Mutating a minibinder against N-acetylmuramoyl-L-alanine amidase

The target is N-acetylmuramoyl-L-alanine amidase from Pseudomonadota: MSDAVLPSPPITYAPLSYESRLARRTLRNIDMVVIHCTELPDMAMAREYGERVLYDSGTGNSGHYYIDRNGSIQQYVALERVAHHVRGHNPHTLGIELVNSGRYPHWLDSRHQQMREPYPDAQINALVTLLQWLEQQLPSVRRMAGHEALDTTQEAASDDPSRKIQRKRDPGPLFPWERIETAVRWVHAPR

The starting minibinder is: QYKFSEKLLKRMQDFAGDKDIFEEFLKKFKVKIEQSQKNNDGKYNLKTDEDAFKAMKKLMKDFFE

A model of the two together, with the target as the first chain:
């Protein structure tokens, strides 16, 4: 029973220093929402990593929205800009990063690939509110997916090069997809 | 065989922003160098600290993308 126009959740617009160097796009180009976790210990480190210039274009890697464990939402990149958050899909997607340690700090170690931090209810409640608002704002969005489903690349482990690890495992097995699947009409694919 | 200077290691750790992050990527970097040498593919033909630093940055970029 949600015919009413939903209000925007509280969002702090906190653009990355290089936002204006990111490629432009129209909002109608966005057809998928990609769910990530930062695999970093907190919002401050997520900001620091988003700010790092890594490409010749003078830009780095980031999602569009970041949601802290308490549910506070920051926007690092305007939706009219192409953020670098998922190989092969950046121009047509928006990225939402949940602050969560994931495999931090041992992402590359074959013995430490289990993601053990749950997602707090406040964080998921904020995500649901954001997604429902985005569904109103972005009628072109049809799908949602986790980063790990869109990028199945494996790499040699740091502790034993004969072993492989997944490069991307976010948002991981503790992410409550069922809550998101019931909140919006988007198709969850690929799984 | 190229060996990392103390100055280079300090620079890499400063870029990583965290000792644990630095140590994980240093381990991966050493694995990449070893594999490149075994394969004789020239991908990690590091001659200077600047070459090594750029390669470390690329490794982090590729992982987090």
């Amino acid at each position: 029973m949600s015919d009413a126009v939903l209000p925007s959740p509280p969002i702090t617009y906190a653009p990355l220093s290089y936002e204006s160097r990111l490629a432009r796009r129209t909002l109608r180009n966005i057809d998928m929402v990609v769910i990530h976790c930062t695999e970093l210990p907190d919002m401050a480190m997520a900001r620091e990593y988003g700010e790092r210039v890594l490409y010749d274009s003078g830009t780095g890697n980031s999602g569009h929205y970041y949601i802290d464990r308490n549910g506070s939402i920051q926007q690092y990149v305007a939706l009219e800009r192409v953020a670098h958050h998922v190989r092969g899909h950046n121009p047509h997607t928006l990225g939402i990063e949940l602050v969560n340690s994931g495999r931090y700090p041992h992402w590359l170690d074959s013995r430490h690939q289990q993601m053990r931090e749950p997602y707090p209810d406040a964080q998921i409640n904020a995500l649901v509110t954001l997604l429902q608002w985005l569904e109103q704002q972005l009628p072109s969005v049809r799908r949602m997916a986790g980063h790990e489903a869109l990028d199945t690349t494996q790499e040699a482990a740091s502790d034993d090069p004969s072993r492989k690890i997944q490069r991307k495992r976010d948002p991981g097995p503790l992410f409550p997809w069922e809550r998101i699947e019931t909140a919006v009409r988007w198709v969850h694919a690929p799984r | 065989q190229y060996k990392f200077s103390e100055k280079l290691l300090k620079r890499m750790q400063d870029f990583a922003g965290d000792k644990d992050i630095f140590e994980e990527f240093l381990k991966k970097f050493k694995v990449k160098i070893e594999q490149s040498q075994k394969n004789n593919d020239g991908k990690y033909n590091l001659k200077t600290d600047e070459d090594a630093f750029k390669a470390m940055k690329k490794l982090m970029k590729d992982f987090f993308e």

All structures and binding outcomes here are computed predictions, not measurements.

What happens to binding if we go with Asp20→Trp in the binder? Prediction: it stays roughly unchanged. Both side chains rest against the target's Pro105 from the binder's second helix, and the large ring finds no new partner. The starting design remains the current lead.

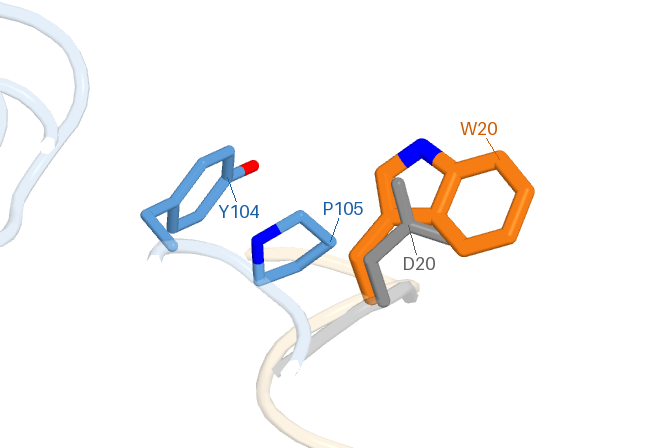
Asp20→Trp beside the target's Tyr104 and Pro105, with the old side chain in gray, the new one in orange and target residues in blue. Only one of the repeated predictions is pictured each time, with dashes for its possible hydrogen bonds; only those that persist from model to model count as bonds in the text.

How does binding shift, if at all, with Lys28→Gln and Lys57→Leu? Prediction: it shifts sharply upward. In the second helix, Gln28 gives up a salt bridge to the target's Glu155 but keeps the contact with Leu108 and the hydrogen bond to the Ala156 backbone. In the third helix, Lys57 only grazed the target's Val53 and Leu54, whereas Leu57 settles against Leu54. That hydrophobic pairing may help, though neither mutation is tested alone. This mutant becomes the current lead.

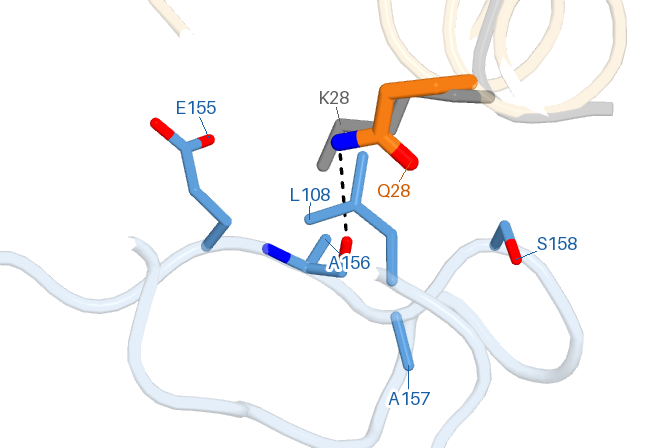
Lys28→Gln with the target's Leu108 and Glu155 through Ser158.

What is the impact of Glu24→Gln and Val31→Ile on binding strength? Prediction: it is essentially unaffected. Glu24 hydrogen bonds to the target's Ser158 and the Leu108 backbone. Gln24 loses Ser158 but bonds to the backbone of Pro105, Trp107 and Leu108, perhaps an even trade. Ile31 meets the target's Pro161 just as valine did. Neither mutation is kept.

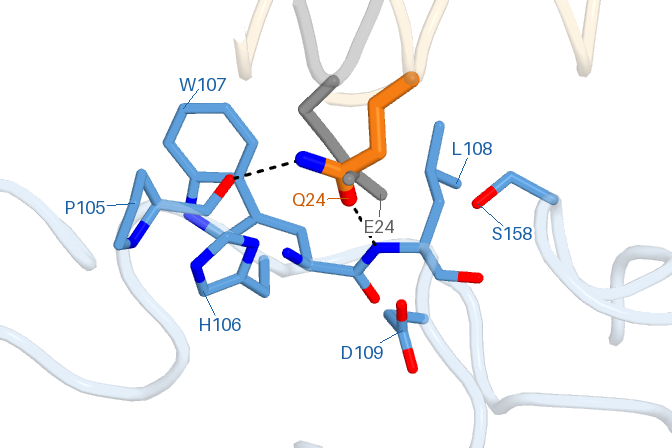
Glu24→Gln with the target's Pro105 through Asp109 and Ser158.

In short, what is the expected effect of Glu65→Leu? Prediction: it greatly diminishes binding. The binder's last residue, Glu65, hydrogen bonds to the target's Tyr55 and Asn90 and lies against Val86 and Arg87. Leucine adds contact with Asn61, His84 and His85 but cannot make those side-chain bonds. This polar, arginine-flanked site seems to suit a carboxylate better than a hydrocarbon, so Glu65 stays.

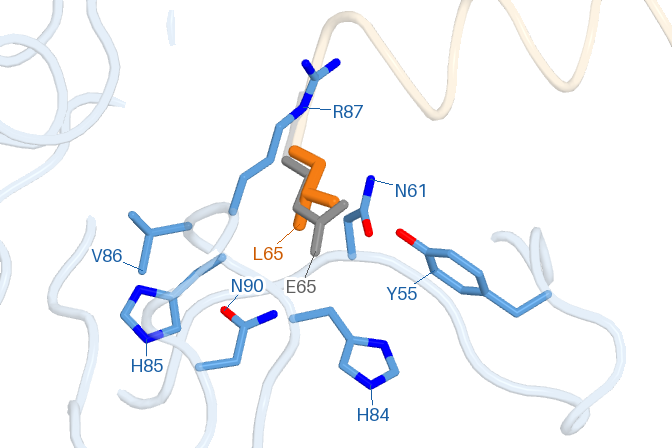
Glu65→Leu among the target's Tyr55, Asn61, His84 through Arg87 and Asn90.

Is the Asp20→Leu mutant a stronger binder than the current lead? Prediction: no, about equivalent. Like aspartate and tryptophan, leucine simply leans on the target's Pro105, which suggests this position cares little about size or charge. Asp20 stays.

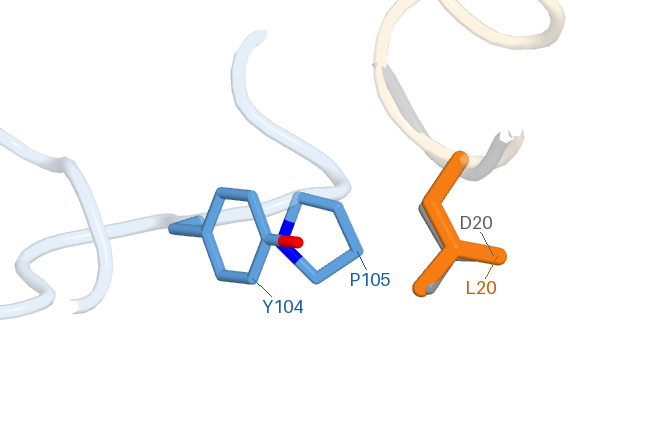
Asp20→Leu beside the target's Tyr104 and Pro105.

Good or bad for binding: Gln35→Pro with Lys61→Glu? Prediction: very bad. Gln35 brushed the target's Ala156 and Pro161, while proline makes no lasting contact and may distort the second helix. Lys61 lay across the target's Leu54 and Tyr55. Glutamate gains a hydrogen bond to Tyr55 but leaves Leu54, and nearby the binder's Phe63 loses its backbone bond to the target's Arg167. Either mutation could be responsible, and both are dropped.

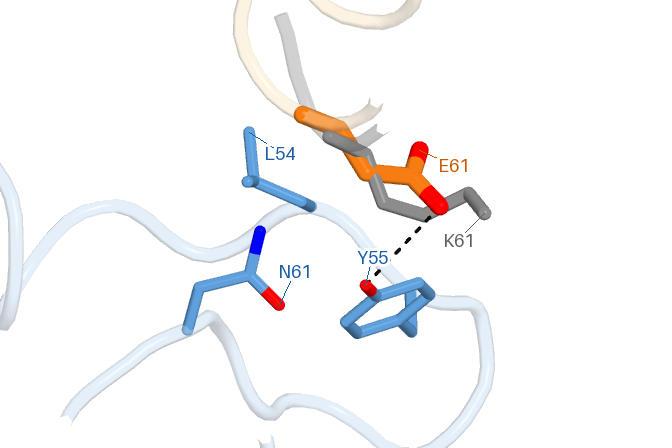
Lys61→Glu with the target's Leu54, Tyr55 and Asn61.

What happens to binding with Met60→Ile? Prediction: it improves. Oddly, methionine sat against the target's Tyr49, while isoleucine only skims Tyr49 and Asn61. Elsewhere, the binder's Phe64 picks up the target's Leu40, and its Glu24 picks up Leu108. The shorter, branched side chain may let the third helix seat better, but its own contacts don't explain the gain. This mutant becomes the current lead.

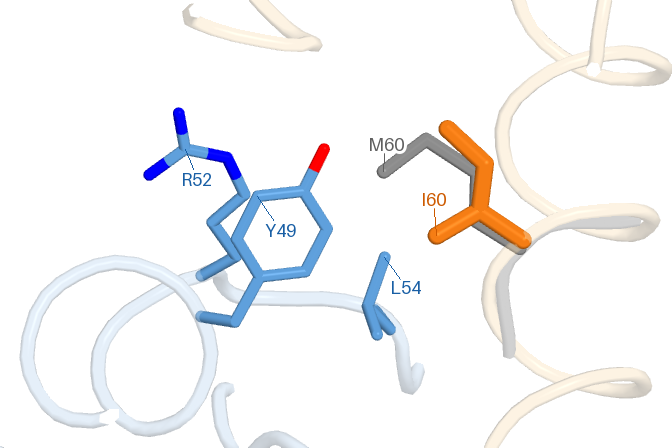
Met60→Ile near the target's Tyr49, Arg52 and Leu54.

Which way does binding shift, if at all, with Phe15→Tyr, Gln28→Arg and Glu65→Gln? Prediction: it shifts steeply downward. In the first helix, Tyr15 holds on to the target's Arg52 but loses Leu54. Arg28 forms a salt bridge with the target's Glu155 while giving up the Ala156 backbone bond. Gln65 preserves the hydrogen bonds to the target's Tyr55 and Asn90, so any cost there may come from the missing negative charge. The effects can't be separated, and none of the mutations is kept.

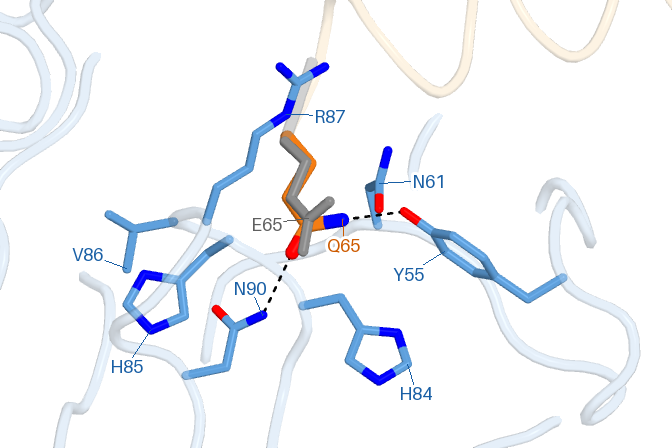
Glu65→Gln among the target's Tyr55, Asn61, His84 through Arg87 and Asn90.

What impact does Glu24→Tyr have on binding strength? Prediction: it decreases substantially. In the current lead, Glu24 nestles along the target's His106, Trp107 and Leu108, hydrogen bonding to Ser158 and the backbone of Leu108 and Asp109. Tyrosine retains only the Trp107 contact, and the binder's Gln28 also loses hold of the target's Leu108 and Ala156. A bulky ring probably cannot fit where a flexible polar side chain bonds to this loop. Glu24 stays.

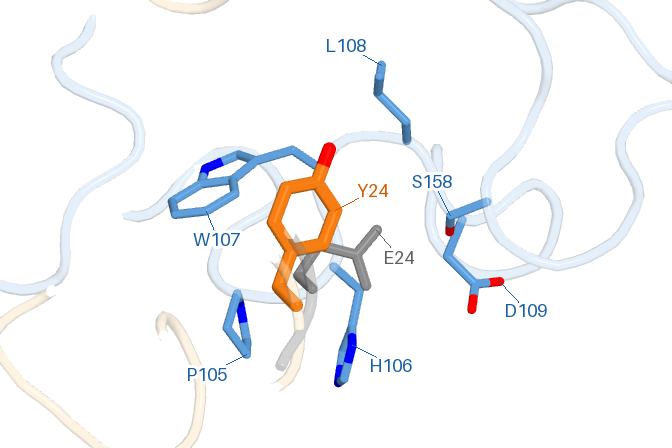
Glu24→Tyr with the target's Pro105 through Asp109 and Ser158.

What effect should we expect from Lys27→Arg, Gln28→Asn and Glu65→Phe? Prediction: much weaker binding. Position 27 stays at the fringe of the interface with either side chain. The shorter Asn28 still touches the target's Leu108 but no longer bonds to Ala156. Phe65 spreads over much of the surrounding target surface while forfeiting the hydrogen bonds to Tyr55 and Asn90. That echoes Leu65, although the other mutations may contribute. All are discarded.

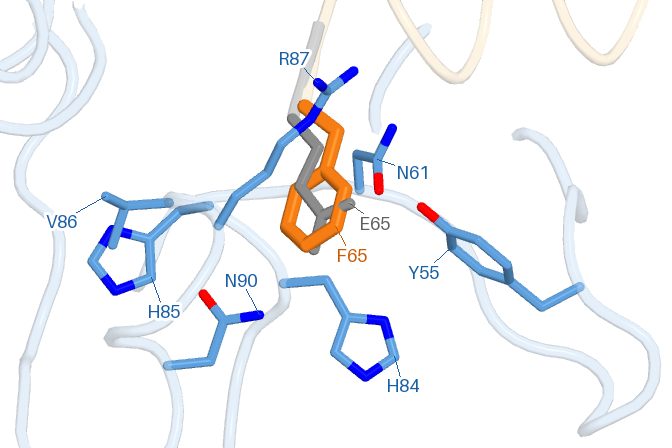
Glu65→Phe among the target's Tyr55, Asn61, His84 through Arg87 and Asn90.

Does Lys61→Arg make a stronger binder than the current lead? Prediction: no, a comparable one. Arginine lies over the target's Leu54 and Tyr55 as lysine did, with the same backbone hydrogen bond to the target's Asn61. Either long, basic side chain appears to serve, and the current lead is unchanged.

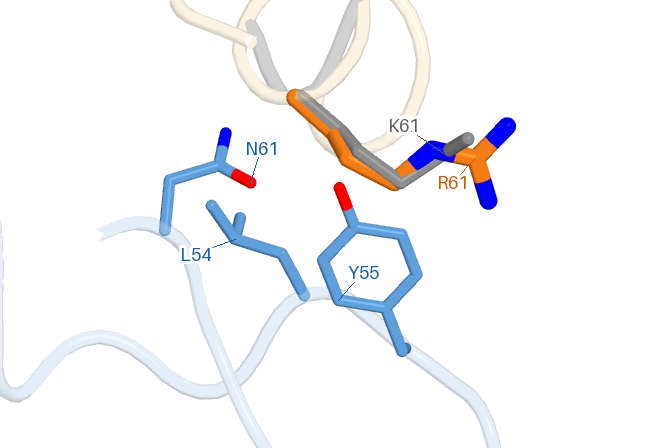
Lys61→Arg with the target's Leu54, Tyr55 and Asn61.

Are Asp18→Pro, Gln35→Leu and Lys61→Arg together good or bad for binding? Prediction: good. In the loop before the second helix, Pro18 trades aspartate's hydrogen bond to the target's Tyr104 for nonpolar contact with Met45, and it may stiffen the turn. Leu35 rests on the target's Pro161, which glutamine hardly reached. Arg61 repeats lysine's contacts and made no difference alone, so the gain probably comes from one or both of the others. This mutant becomes the current lead, with all three mutations.

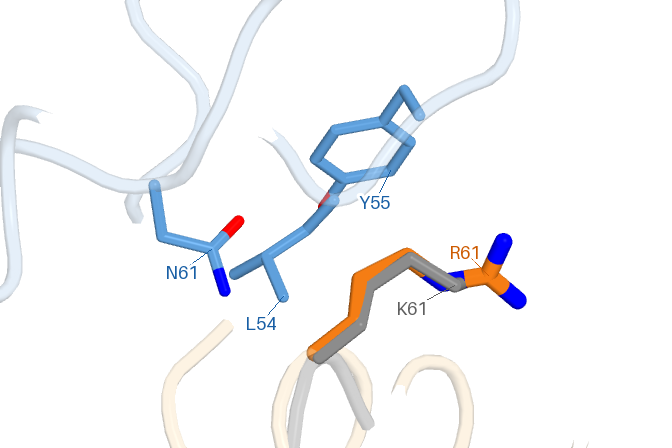
Lys61→Arg in the triple mutant, beside the target's Leu54, Tyr55 and Asn61.

What happens to binding if we choose Lys19→Glu? Prediction: it gets weaker. Neither residue, at the start of the second helix, makes lasting contact with the target, so the contacts don't account for the loss. Reversing the charge might affect the binder's fold or longer-range electrostatics. Lys19 stays.

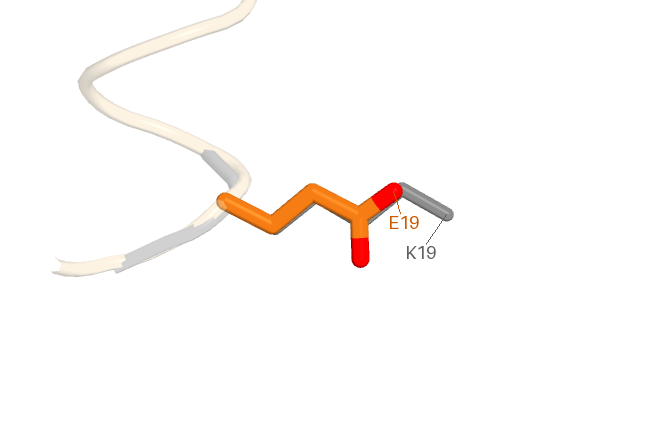
Lys19→Glu, with no target residue close enough to draw.

Does binding shift with Tyr2→Phe? Prediction: not noticeably. This residue near the binder's N-terminus has no stable contact with the target, with or without its hydroxyl. Tyr2 is retained.

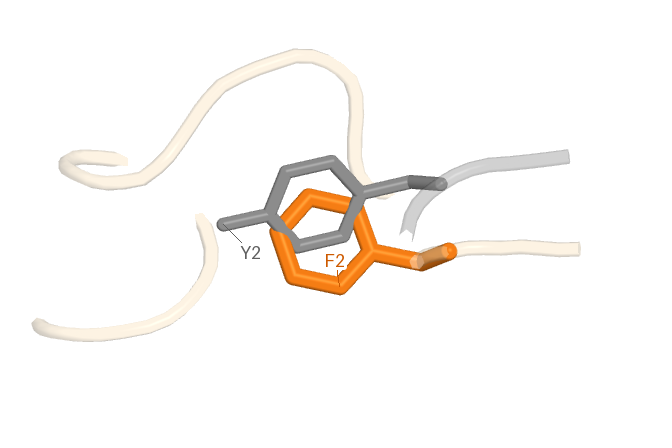
Tyr2→Phe, with no target residue near enough to show.

How do Asp62→Glu, Phe63→Trp and Glu65→Leu affect binding strength? Prediction: it falls a long way. Glu62 adds a salt bridge to the target's Arg87. Trp63 keeps phenylalanine's contacts with the target's Trp107, Leu108 and Arg167 and also reaches Ile165. Leu65, however, again loses the hydrogen bonds to Tyr55 and Asn90. Since it was so costly alone, it is the likeliest cause, leaving the worth of the other two unknown. None is carried forward.

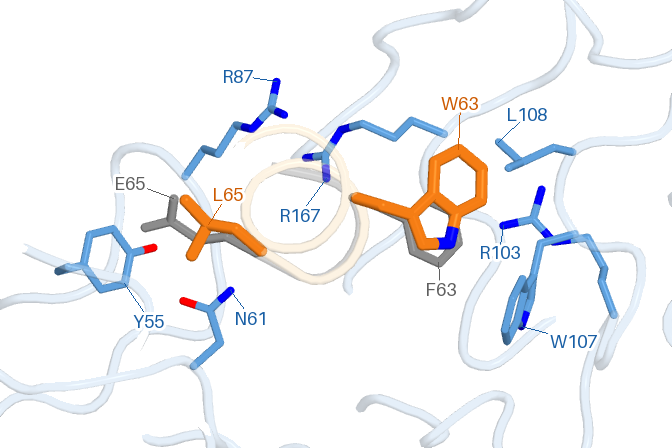
Glu65→Leu and Phe63→Trp with target residues including Tyr55, Arg87, Trp107, Leu108 and Arg167.

What is the expected effect of Gln28→Phe, Val31→Ser and Phe64→Trp? Prediction: binding is greatly diminished. Phe28 keeps the target's Leu108 but sets a nonpolar ring against charged Glu155. Ser31 largely lets go of the target's Ser158 and Pro161, which valine covered, and the binder's Leu35 loses Pro161 too. Trp64 adds the target's Glu39 and Leu40 to phenylalanine's Tyr49, Asn61 and Trp107. Uncovering Pro161 or crowding position 64 could each hurt, and the current lead stands.

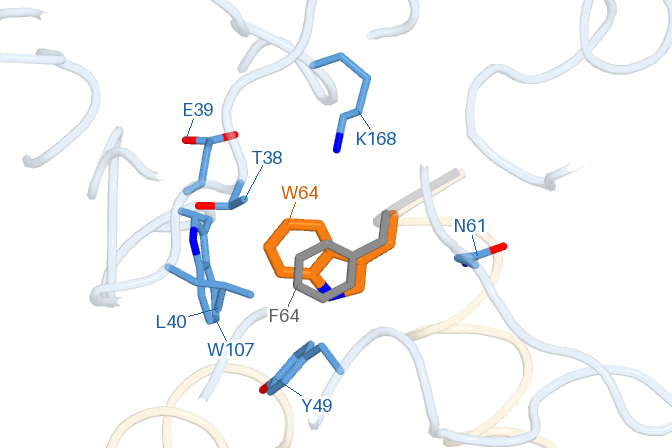
Phe64→Trp with target residues including Glu39, Leu40, Tyr49, Asn61 and Trp107.

Is the mutant with Gln13→Lys and Asp20→Leu stronger than the current lead? Prediction: no, weaker. Position 13, in the first helix, makes no lasting target contact before or after, and Leu20 sits on the target's Pro105 as aspartate did. Leu20 was neutral in an earlier lead, which casts suspicion on Lys13, but the contacts offer no explanation. Both are dropped.

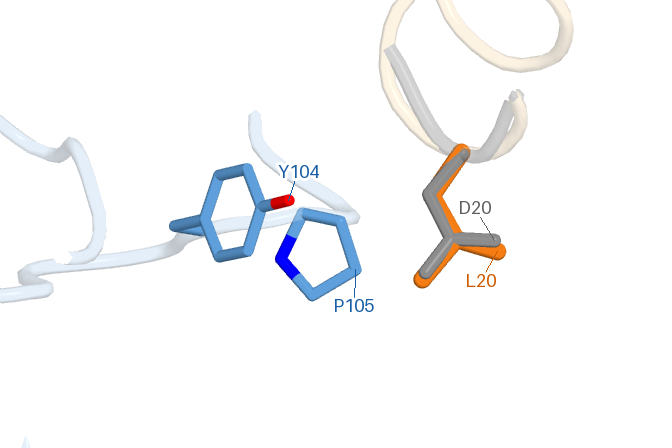
Asp20→Leu in the double mutant, beside the target's Tyr104 and Pro105.

Good or bad for binding: Ile21→Phe, Glu24→Asp and Lys32→Gln? Prediction: decidedly bad. Phe21 meets the same target aromatics as isoleucine, Tyr49, Tyr104 and Trp107, but its bulk may displace the second helix. Asp24 bonds to the target's His106 and seems too short to reach Ser158 or the Leu108 and Asp109 backbone. Gln32 exchanges a salt bridge with the target's Glu155 for a bond to the Ala156 backbone. No single mutation can be blamed, and none is kept.

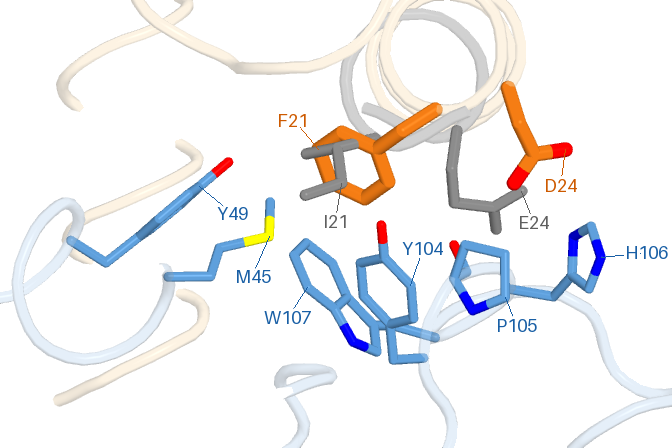
Ile21→Phe and Glu24→Asp, with the old binder overlaid on the new pose, near the target's Met45, Tyr49 and Tyr104 through Trp107.

The best design overall carries Asp18→Pro, Lys28→Gln, Gln35→Leu, Lys57→Leu, Met60→Ile and Lys61→Arg. It is predicted to bind far better than the starting design, with a confidently modelled interface.

Its sequence is: QYKFSEKLLKRMQDFAGPKDIFEEFLKQFKVKIELSQKNNDGKYNLKTDEDAFKAMLKLIRDFFE

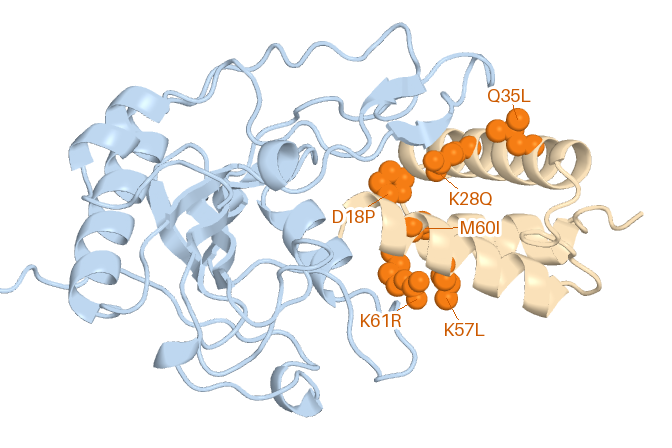
The final complex, with the target in pale blue, the binder in pale orange and side chains that differ from the start as orange spheres.

So what does this target want? The predictions favor a hydrophobic center, with the binder's Ile21, Phe25, Phe63 and Phe64 gathered around the target's Trp107 and neighboring Tyr49, Tyr104 and Leu108. Around it, they favor modest nonpolar side chains: Pro18 on the target's Met45, Val31 and Leu35 on its Pro161, and Phe15 and Ile60 on its Leu54. Gln28 and Leu57 arrive together in the largest gain, though Leu57 is not a steady contact in the final model. Lysine or arginine suits position 61, and Lys32 supplies a salt bridge to the target's Glu155.

The clearest predicted preferences are polar. Position 24 favors glutamate, or possibly glutamine, to hydrogen bond with the target's backbone around Leu108. Position 65 favors glutamate facing the target's Tyr55, Asn90 and Arg87, while the backbone of the binder's last residues bonds to Arg167 and Lys168. Position 20 is forgiving. The predictions argue against a bulky ring at 24, a hydrophobic residue at 65, glutamate at 19 and, less certainly, proline in the second helix or larger side chains in the center. Touching more of the target does not appear to make up for losing well-placed polar interactions.